Side-chain changes in an antibody against a BrnT family toxin

The target is a BrnT family toxin from Agrobacterium, possibly a single domain of it: MWHDKYGLTVTAHNIGEERFALIALLGEKLWLAVHTVRGGRIRIISVRRVRELERYHYEDNKRRRIRQDGR

The starting binder is an antibody Fv: VH: EVQLVESGGGLVQPGGSLRLSCAASGFTLDDADMHWVRQAPGKGLEWVARIITILNLKRYADSVKGRFTISADTSKNTAYLQMNSLRAEDTAVYYCAREEEDDIDDLYYEMYWGQGTLVTVSS VL: DIQMTQSPSSLSASVGDRVTITCRASQDVYYDGENDLAWYQQKPGKAPKLLIYWGSNLASGVPSRFSGSGSGTDFTLTISSLQPEDFATYYCQQDNYDPWTFGQGTKVEIK

Computed backbone of the complex, before any changes:
Amino acid sequence: MWHDKYGLTVTAHNIGEERFALIALLGEKLWLAVHTVRGGRIRIISVRRVRELERYHYEDNKRRRIRQDGR
Amino acid sequence: EVQLVESGGGLVQPGGSLRLSCAASGFTLDDADMHWVRQAPGKGLEWVARIITILNLKRYADSVKGRFTISADTSKNTAYLQMNSLRAEDTAVYYCAREEEDDIDDLYYEMYWGQGTLVTVSS
Amino acid sequence: DIQMTQSPSSLSASVGDRVTITCRASQDVYYDGENDLAWYQQKPGKAPKLLIYWGSNLASGVPSRFSGSGSGTDFTLTISSLQPEDFATYYCQQDNYDPWTFGQGTKVEIK
């Protein structure tokens, strides 16, 4: 997941510990990982497969980045 | 220990508005997948809306698009369904539900439901 | 939208009977390695309760007399030995495609 160059990370801001969502490929499948960072280390809270809504979000971001890279 | 408590239902005239609340305890909404599902009297279940809170991604049933808005206030640990331009066919018990899925080691899937709140749309 | 058709719409059975309820989806609900099909139990005045997820996985705290089978478009919920507390309406539900869709329900009555 961390090796997908088109991975999409989103930060949720709250009163408590910051949480991050990563949508990225692991093999041929898209996954959503929710995680925190503590002391410079990533702590995974949950991982689940991506379904239609998250896939559209990932695909839209990937298309934008491909067009920006043009070459 | 996970609990969801809906409130805000009641009697409203066609064209009116209501806001439903879903107060959550035993978990944080920050990374929750939340749903609203309704059930008209004597009828089956109908999905209404979903929010993936951490992504702020929202989806709606076609029957409610443009009229209903799902949201979450993580500081109050409460999800909302704002219902505008209400119609008689919106009469139902409205449930909020939490979908929880985790595939790290073992498969894990759960659904948690509130008790429901009745919305009656009538002249 | 994916139409979910349950059969039968109602049934009456005795304690100890084997009960089967079928669900047919208008489209394949297989997605990304899993059948996105769930079964719910609902008693009057109560919220639905998850019994089976992803076609055949038993939800936490659900008695082992409940089982799910099938794939693609055809799914079955089985109660191997009906108990008095199993009086309820049962719904199948697909999660492969927005919107979620539910079957019309099957009412199980104890004789």
């Amino acid at each position: 997941m961390w090796h997908d160059k088109y991975g999409l990370t989103v930060t949720a801001h709250n009163i408590g510990e910051e949480r991050f969502a990563l949508i990225a490929l692991l093999g041929e499948k898209l996954w959503l990982a929710v995680h925190t960072v503590r002391g410079g280390r990533i702590r995974i809270i949950s991982v689940r497969r991506v379904r239609e809504l998250e896939r559209y979000h990932y695909e839209d971001n990937k298309r934008r980045r491909i067009r920006q890279d043009g070459r | 220990e996970v609990q969801l408590v809906e409130s805000g239902g009641g009697l409203v005239q066609p064209g009116g508005s209501l806001r439903l609340s879903c107060a959550a305890s035993g978990f944080t909404l920050d990374d929750a997948d939340m749903h609203w599902v309704r059930q008209a009297p004597g009828k089956g279940l109908e999905w209404v809306a979903r929010i993936i809170t951490i992504l702020n991604l929202k989806r709606y049933a076609d029957s409610v698009k443009g009229r209903f808005t799902i949201s979450a206030d993580t500081s109050k640990n409460t999800a909302y369904l704002q219902m505008n331009s209400l119609r008689a066919e919106d009469t139902a018990v409205y449930y909020c539900a939490r979908e929880e899925e985790d595939d790290i080691d073992d498969l894990y899937y759960e659904m948690y439901w509130g008790q429901g709140t009745l919305v009656t749309v009538s002249s | 939208d994916i139409q979910m058709t349950q059969s039968p719409s109602s049934l009456s059975a005795s304690v100890g009977d084997r009960v089967t309820i079928t669900c047919r989806a208008s489209q394949d609900v297989y997605y990304d390695g899993e059948n996105d099909l769930a079964w719910y139990q609902q008693k009057p005045g109560k919220a639905p309760k998850l019994l089976i997820y992803w076609g055949s996985n038993l939800a936490s705290g659900v008695p082992s007399r409940f089982s799910g089978s099938g794939s693609g478009t055809d799914f079955t919920l089985t109660i191997s030995s009906l108990q008095p507390e199993d009086f309820a309406t049962y719904y199948c539900q697909q999660d492969n495609y927005d919107p979620w869709t539910f079957g019309q329900g099957t009412k199980v009555e104890i004789k």

Heavy-chain residues carry the prefix H:, light-chain residues L:, and target residues none. Numbering runs sequentially along each chain rather than following an antibody scheme. All structures and effects on binding here are a prediction model's plausible guesses, not measurements.

The site spans several strands and a helix. CDR-H3 runs along the strand from Ile44 to Arg49, near Trp31, and the light chain meets the basic stretch around Arg49 and Arg51. CDR-H2 covers a hydrophobic patch that includes Val10, Ala21, Ile23 and Val34, and reaches Leu53 and Glu54 in the helix. CDR-H1 lies by Asn14 and Arg19. Each variant is built on and compared with the working design, the best one so far.

1. H:D103Y, in CDR-H3, is predicted to strengthen binding. The aspartate touches Trp31 and forms a backbone-to-backbone hydrogen bond with Val47. Tyrosine keeps both, lies against Arg48 and Arg49, and hydrogen-bonds to Arg49. An aromatic ring suits the flat faces of tryptophan and arginine, which probably explains the gain. This variant becomes the working design.

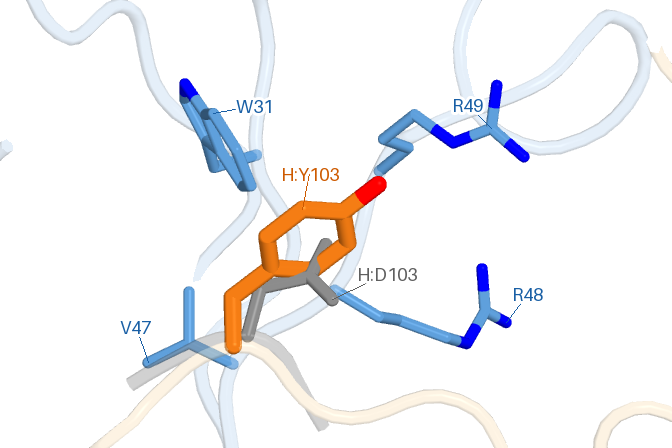
H:D103Y with Trp31, Val47, Arg48 and Arg49, showing the old side chain in gray, the new one in orange and target residues in blue. In every panel, a dashed line is a polar contact in that particular model; the text counts only contacts that most of the models share.

2. L:D32Q, in CDR-L1, leaves predicted binding about the same. Glutamine still rests against Lys29 and Arg49, but trades the aspartate's salt bridge with Lys29 for a hydrogen bond to the Leu30 backbone. One polar contact seems to stand in for the other, and the change is not kept.

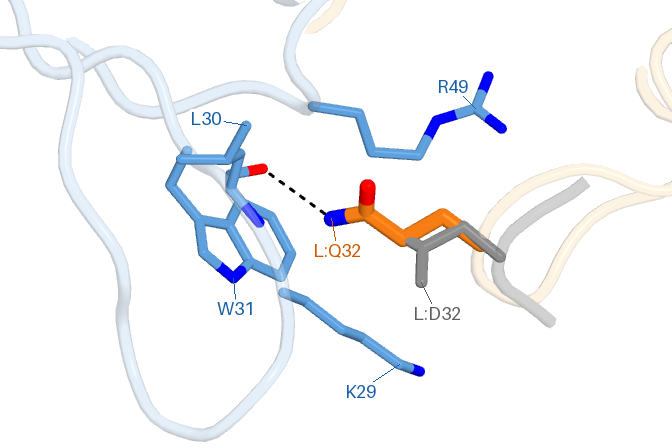
L:D32Q near Lys29, Leu30, Trp31 and Arg49.

3. Together, H:E101R and H:D102Y are predicted to weaken binding sharply. In the working design, H:Glu101 forms salt bridges with Arg49 and Arg51, while H:Asp102 sits against Ser46 and hydrogen-bonds to the Val47 backbone. The variant cannot be placed reliably on the target, so its contacts are unknown. Charge repulsion at 101 and crowding at 102 are both plausible causes, and both changes are dropped.

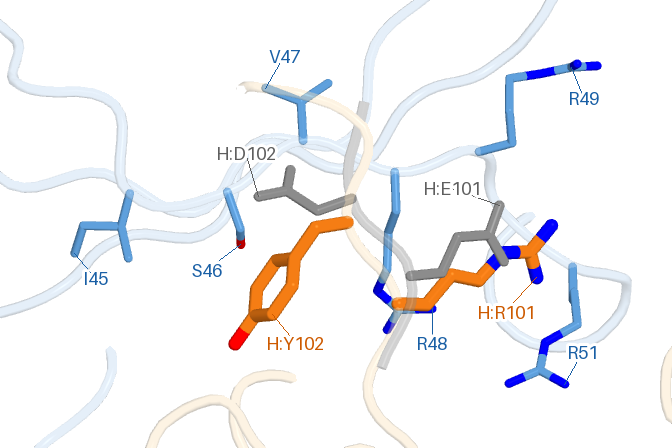
H:E101R and H:D102Y with the target stretch from Ile45 to Arg49, and Arg51.

4. H:D102W alone also weakens predicted binding greatly and is discarded. Again, no dependable model of the complex emerges. Tryptophan is much bulkier than aspartate and probably cannot reproduce its close approach to Ser46 and the Val47 backbone. Bulk here could account for the previous result too, so the effect of arginine at 101 remains unresolved.

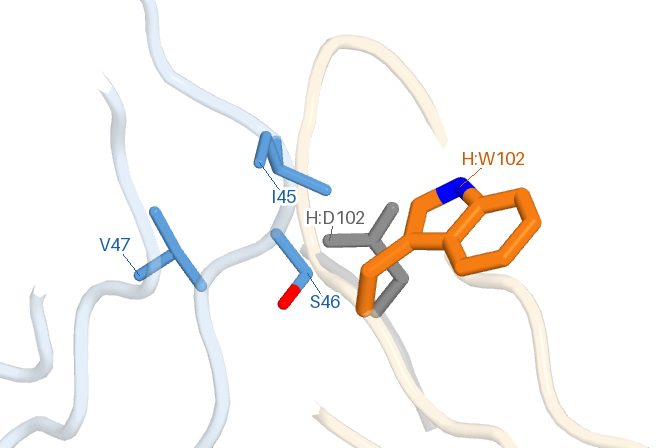
H:D102W beside Ile45, Ser46 and Val47.

5. With L:D36H, in CDR-L1, predicted binding hardly moves. The aspartate forms salt bridges with Arg49 and Arg51, whereas histidine simply leans against Arg51. These salt bridges appear dispensable, perhaps because other acidic binder residues lie near the same arginines. The working design stays as it is.

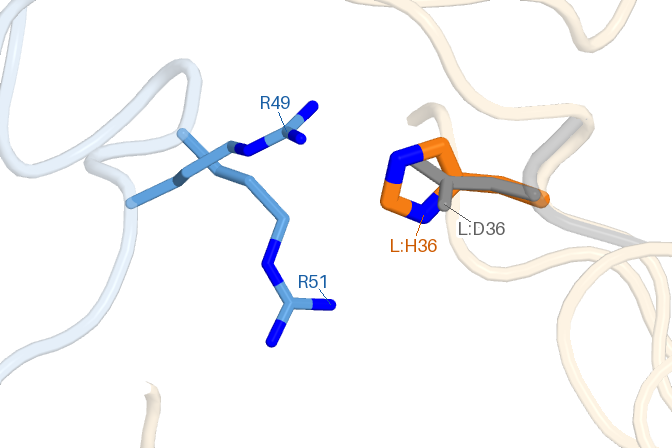
L:D36H next to Arg49 and Arg51.

6. Pairing H:D31N with L:Y97E has little predicted effect on binding. In CDR-H1, asparagine loses the salt bridge to Arg19, stays against Val34 and gains a hydrogen bond to Ser46. In CDR-L3, a tyrosine that only grazes Glu52 becomes a glutamate, bringing two negative charges close. The individual effects may be small or may cancel, and neither change is retained.

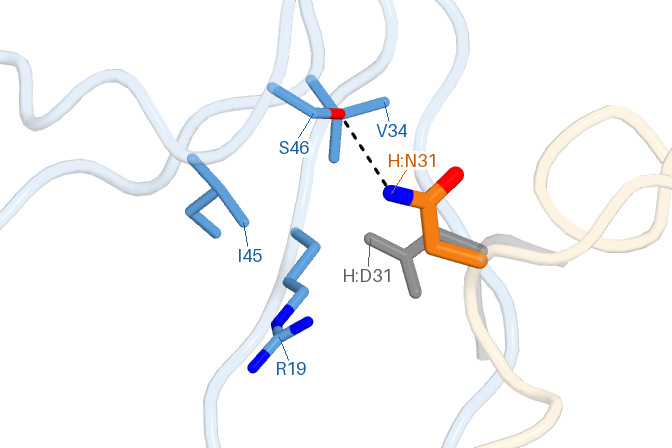
H:D31N with Arg19, Val34, Ile45 and Ser46.

7. H:D33Q with H:I54Y is predicted to bind about as well as the working design. Glutamine still touches Arg48 but cannot keep the aspartate's salt bridge. In CDR-H2, tyrosine retains isoleucine's contacts with Ala12 and Ala21, leaves Val34, reaches Val10 and Leu32, and hydrogen-bonds to Glu54. The patch evidently has room for a ring, though any benefit could be masked by the lost salt bridge. The pair is set aside.

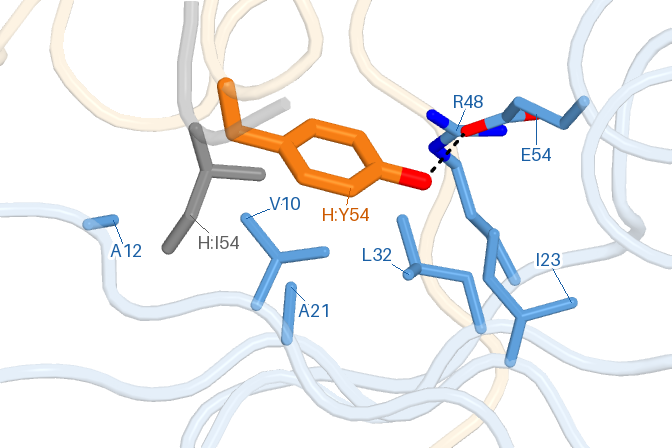
H:I54Y among Val10, Ala12, Ala21, Ile23, Leu32 and Glu54.

8. The combination of H:T28W and H:R59F is predicted to weaken binding. H:Thr28, in CDR-H1, only brushes Arg19, and H:Arg59, in CDR-H2, lies against Leu53. With both made aromatic, the binder's position becomes too uncertain to read contacts from, leaving the loss unexplained. Neither change goes forward.

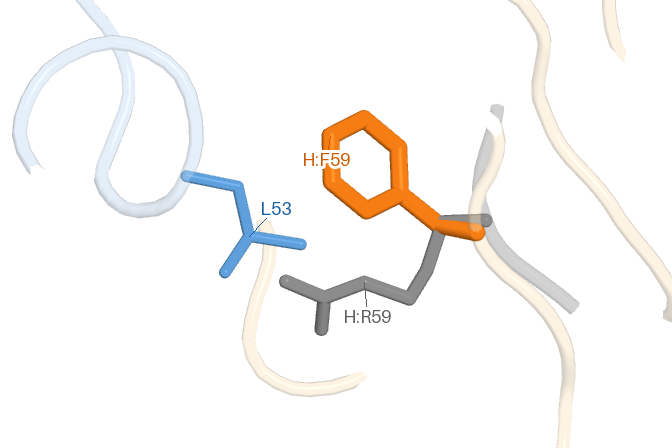
H:R59F beside Leu53.

9. H:D30I, in CDR-H1, strengthens predicted binding. The aspartate touches Asn14 and hydrogen-bonds to it. Isoleucine gives up that bond but nestles against Ala12, Asn14 and Arg19, while H:Ile54 shifts from Ala12 toward Phe20. Covering more surface at the edge of the hydrophobic patch seems to be worth more than the polar contact. The change joins the working design.

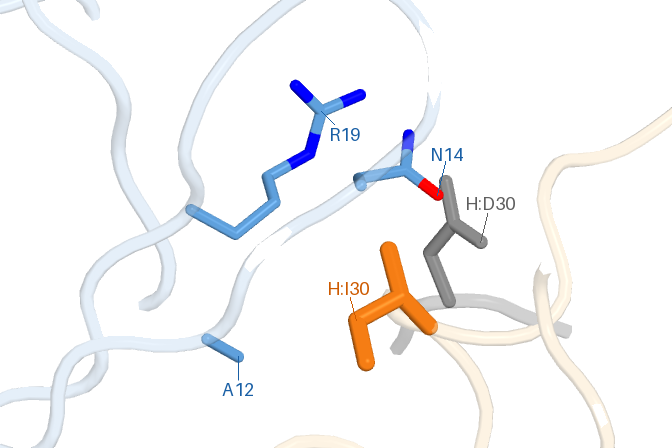
H:D30I with Ala12, Asn14 and Arg19.

10. Making H:D31M and H:I52D together is predicted to weaken binding. Methionine forfeits the Arg19 salt bridge but spreads across the sheet, touching Val10 through Ala12, Arg19 through Ala21, and Val34. In CDR-H2, the isoleucine resting on Glu54 becomes an aspartate, putting like charges side by side. That repulsion is a reasonable suspect, although the pair does not isolate it. Both changes are dropped despite the methionine's broad contact.

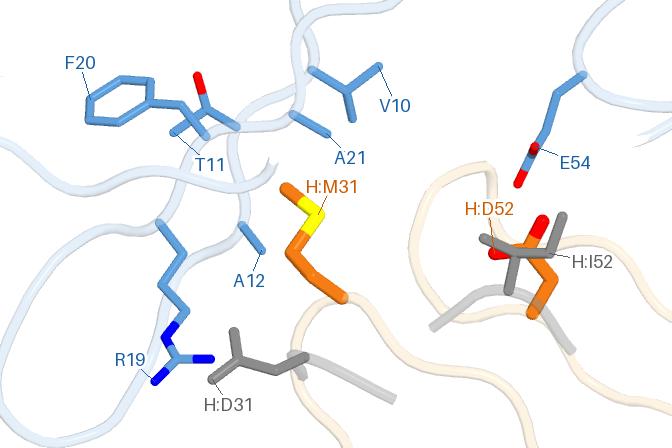
H:D31M and H:I52D with Val10, Ala12, Arg19, Phe20, Ala21 and Glu54.

11. H:D102N and H:I104L, both in CDR-H3, are jointly predicted to strengthen binding. Asparagine keeps the Ser46 contact and the hydrogen bond to the Val47 backbone, and adds one to the Ile45 backbone. Leucine touches Ile44, Ser46 and Val47, just as isoleucine does. An amide is about the size of a carboxylate but can donate as well as accept hydrogen bonds, which suits an exposed strand edge. This may explain the gain, though leucine could also contribute. Both are carried forward.

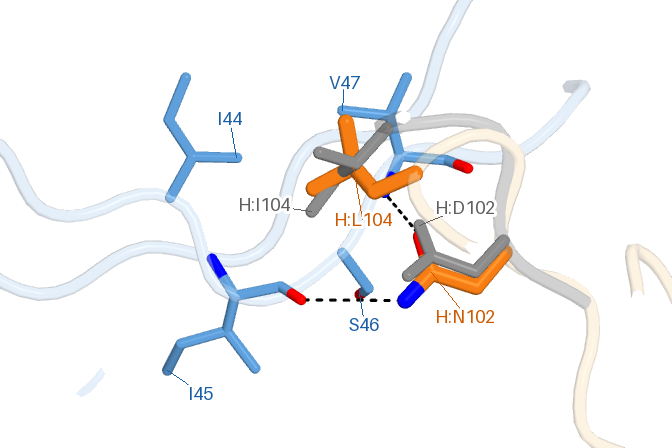
H:D102N and H:I104L along Ile44, Ile45, Ser46 and Val47.

12. Predicted binding strengthens with H:L107P plus L:Y97K. Position 107 in CDR-H3 has no consistent target contact before or after, and the lysine loses even the tyrosine's faint touch on Glu52, so direct contacts do not explain the result. Elsewhere, H:Glu101 gains a hydrogen bond to the Arg49 backbone, the L:Asp95 backbone bonds to Arg51, and H:Leu104 draws away from Ser46 and Val47. Proline may restrict the loop's shape, or lysine may suit the charge near Glu52. Both enter the working design.

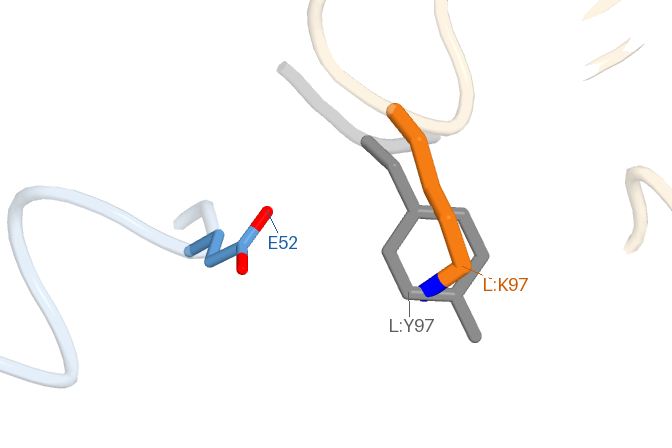
L:Y97K near Glu52.

13. L:D36N makes no appreciable difference to predicted binding and is not adopted. Asparagine replaces the salt bridges to Arg49 and Arg51 with hydrogen bonds to the same residues. As with histidine, this suggests that the position does not need a negative charge.

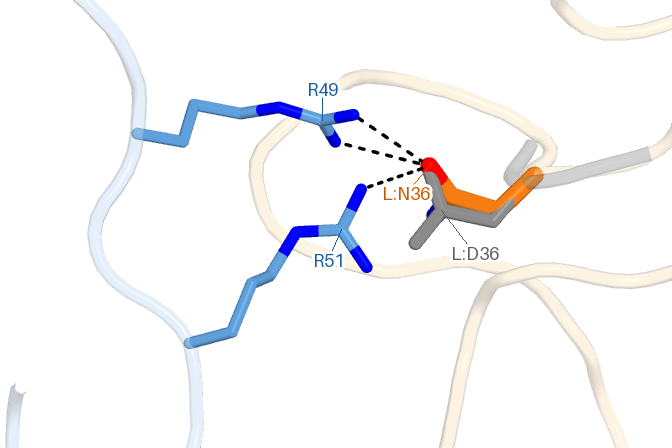
L:D36N with Arg49 and Arg51.

14. H:Y103R is predicted to weaken binding. Like tyrosine, arginine touches Trp31 and Arg49 and keeps the backbone bond to Val47, but it brings a positive charge close to Arg49. H:Glu101 also loses its bond to the Arg49 backbone. Repulsion and the missing ring probably both matter, and tyrosine stays.

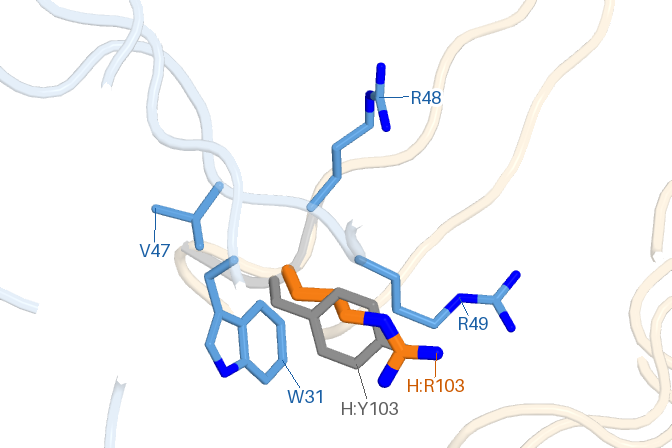
H:Y103R with Trp31, Val47, Arg48 and Arg49.

15. H:I54T combined with L:Y31H weakens predicted binding. Isoleucine lies against Arg19, Phe20, Ala21 and Val34, whereas the smaller, polar threonine only skims the patch. In CDR-L1, tyrosine covers Arg49 through Arg51 and hydrogen-bonds to Arg55 and the Val50 backbone, but histidine engages only Arg49. Either retreat could cause the loss, and neither change is kept.

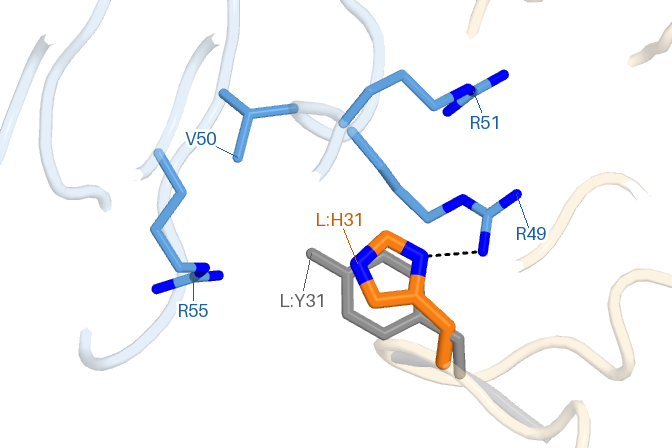
L:Y31H with Arg49, Val50, Arg51 and Arg55.

The best design overall is variant 12, which carries H:D30I, H:D102N, H:D103Y, H:I104L, H:L107P and L:Y97K. It is predicted to bind far more strongly than the starting antibody, with moderate confidence in the modelled interface.

Its sequence is: VH: EVQLVESGGGLVQPGGSLRLSCAASGFTLIDADMHWVRQAPGKGLEWVARIITILNLKRYADSVKGRFTISADTSKNTAYLQMNSLRAEDTAVYYCAREEENYLDDPYYEMYWGQGTLVTVSS VL: DIQMTQSPSSLSASVGDRVTITCRASQDVYYDGENDLAWYQQKPGKAPKLLIYWGSNLASGVPSRFSGSGSGTDFTLTISSLQPEDFATYYCQQDNKDPWTFGQGTKVEIK

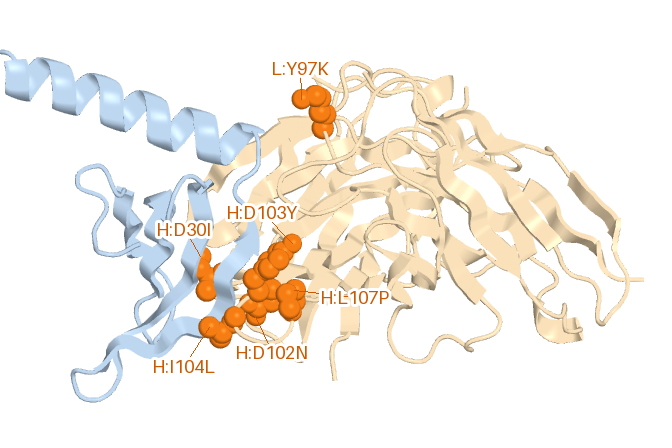
The final complex, with the target in pale blue, the binder in pale orange and side chains that differ from the start as orange spheres.

On this target, the predictions favor a CDR-H3 fitted closely to the Ile44–Arg49 strand: a compact hydrogen-bonding residue at H:102, tyrosine at H:103 between Trp31 and Arg49, and an aliphatic residue at H:104. They favor isoleucine at H:30, on the rim of the hydrophobic patch. Proline at H:107 and lysine at L:97 are supported only as a pair.

Evidence from paired changes also suggests keeping a sizeable hydrophobic residue at H:54, isoleucine at H:52 and tyrosine at L:31. H:Glu101 and L:Asp95 form salt bridges with the target's arginines in the final model, while L:32 and L:36 tolerate neutral polar residues. The clearest things to avoid are a bulky aromatic at H:102 and arginine at H:103, with a more tentative warning against an acid at H:52, next to Glu54.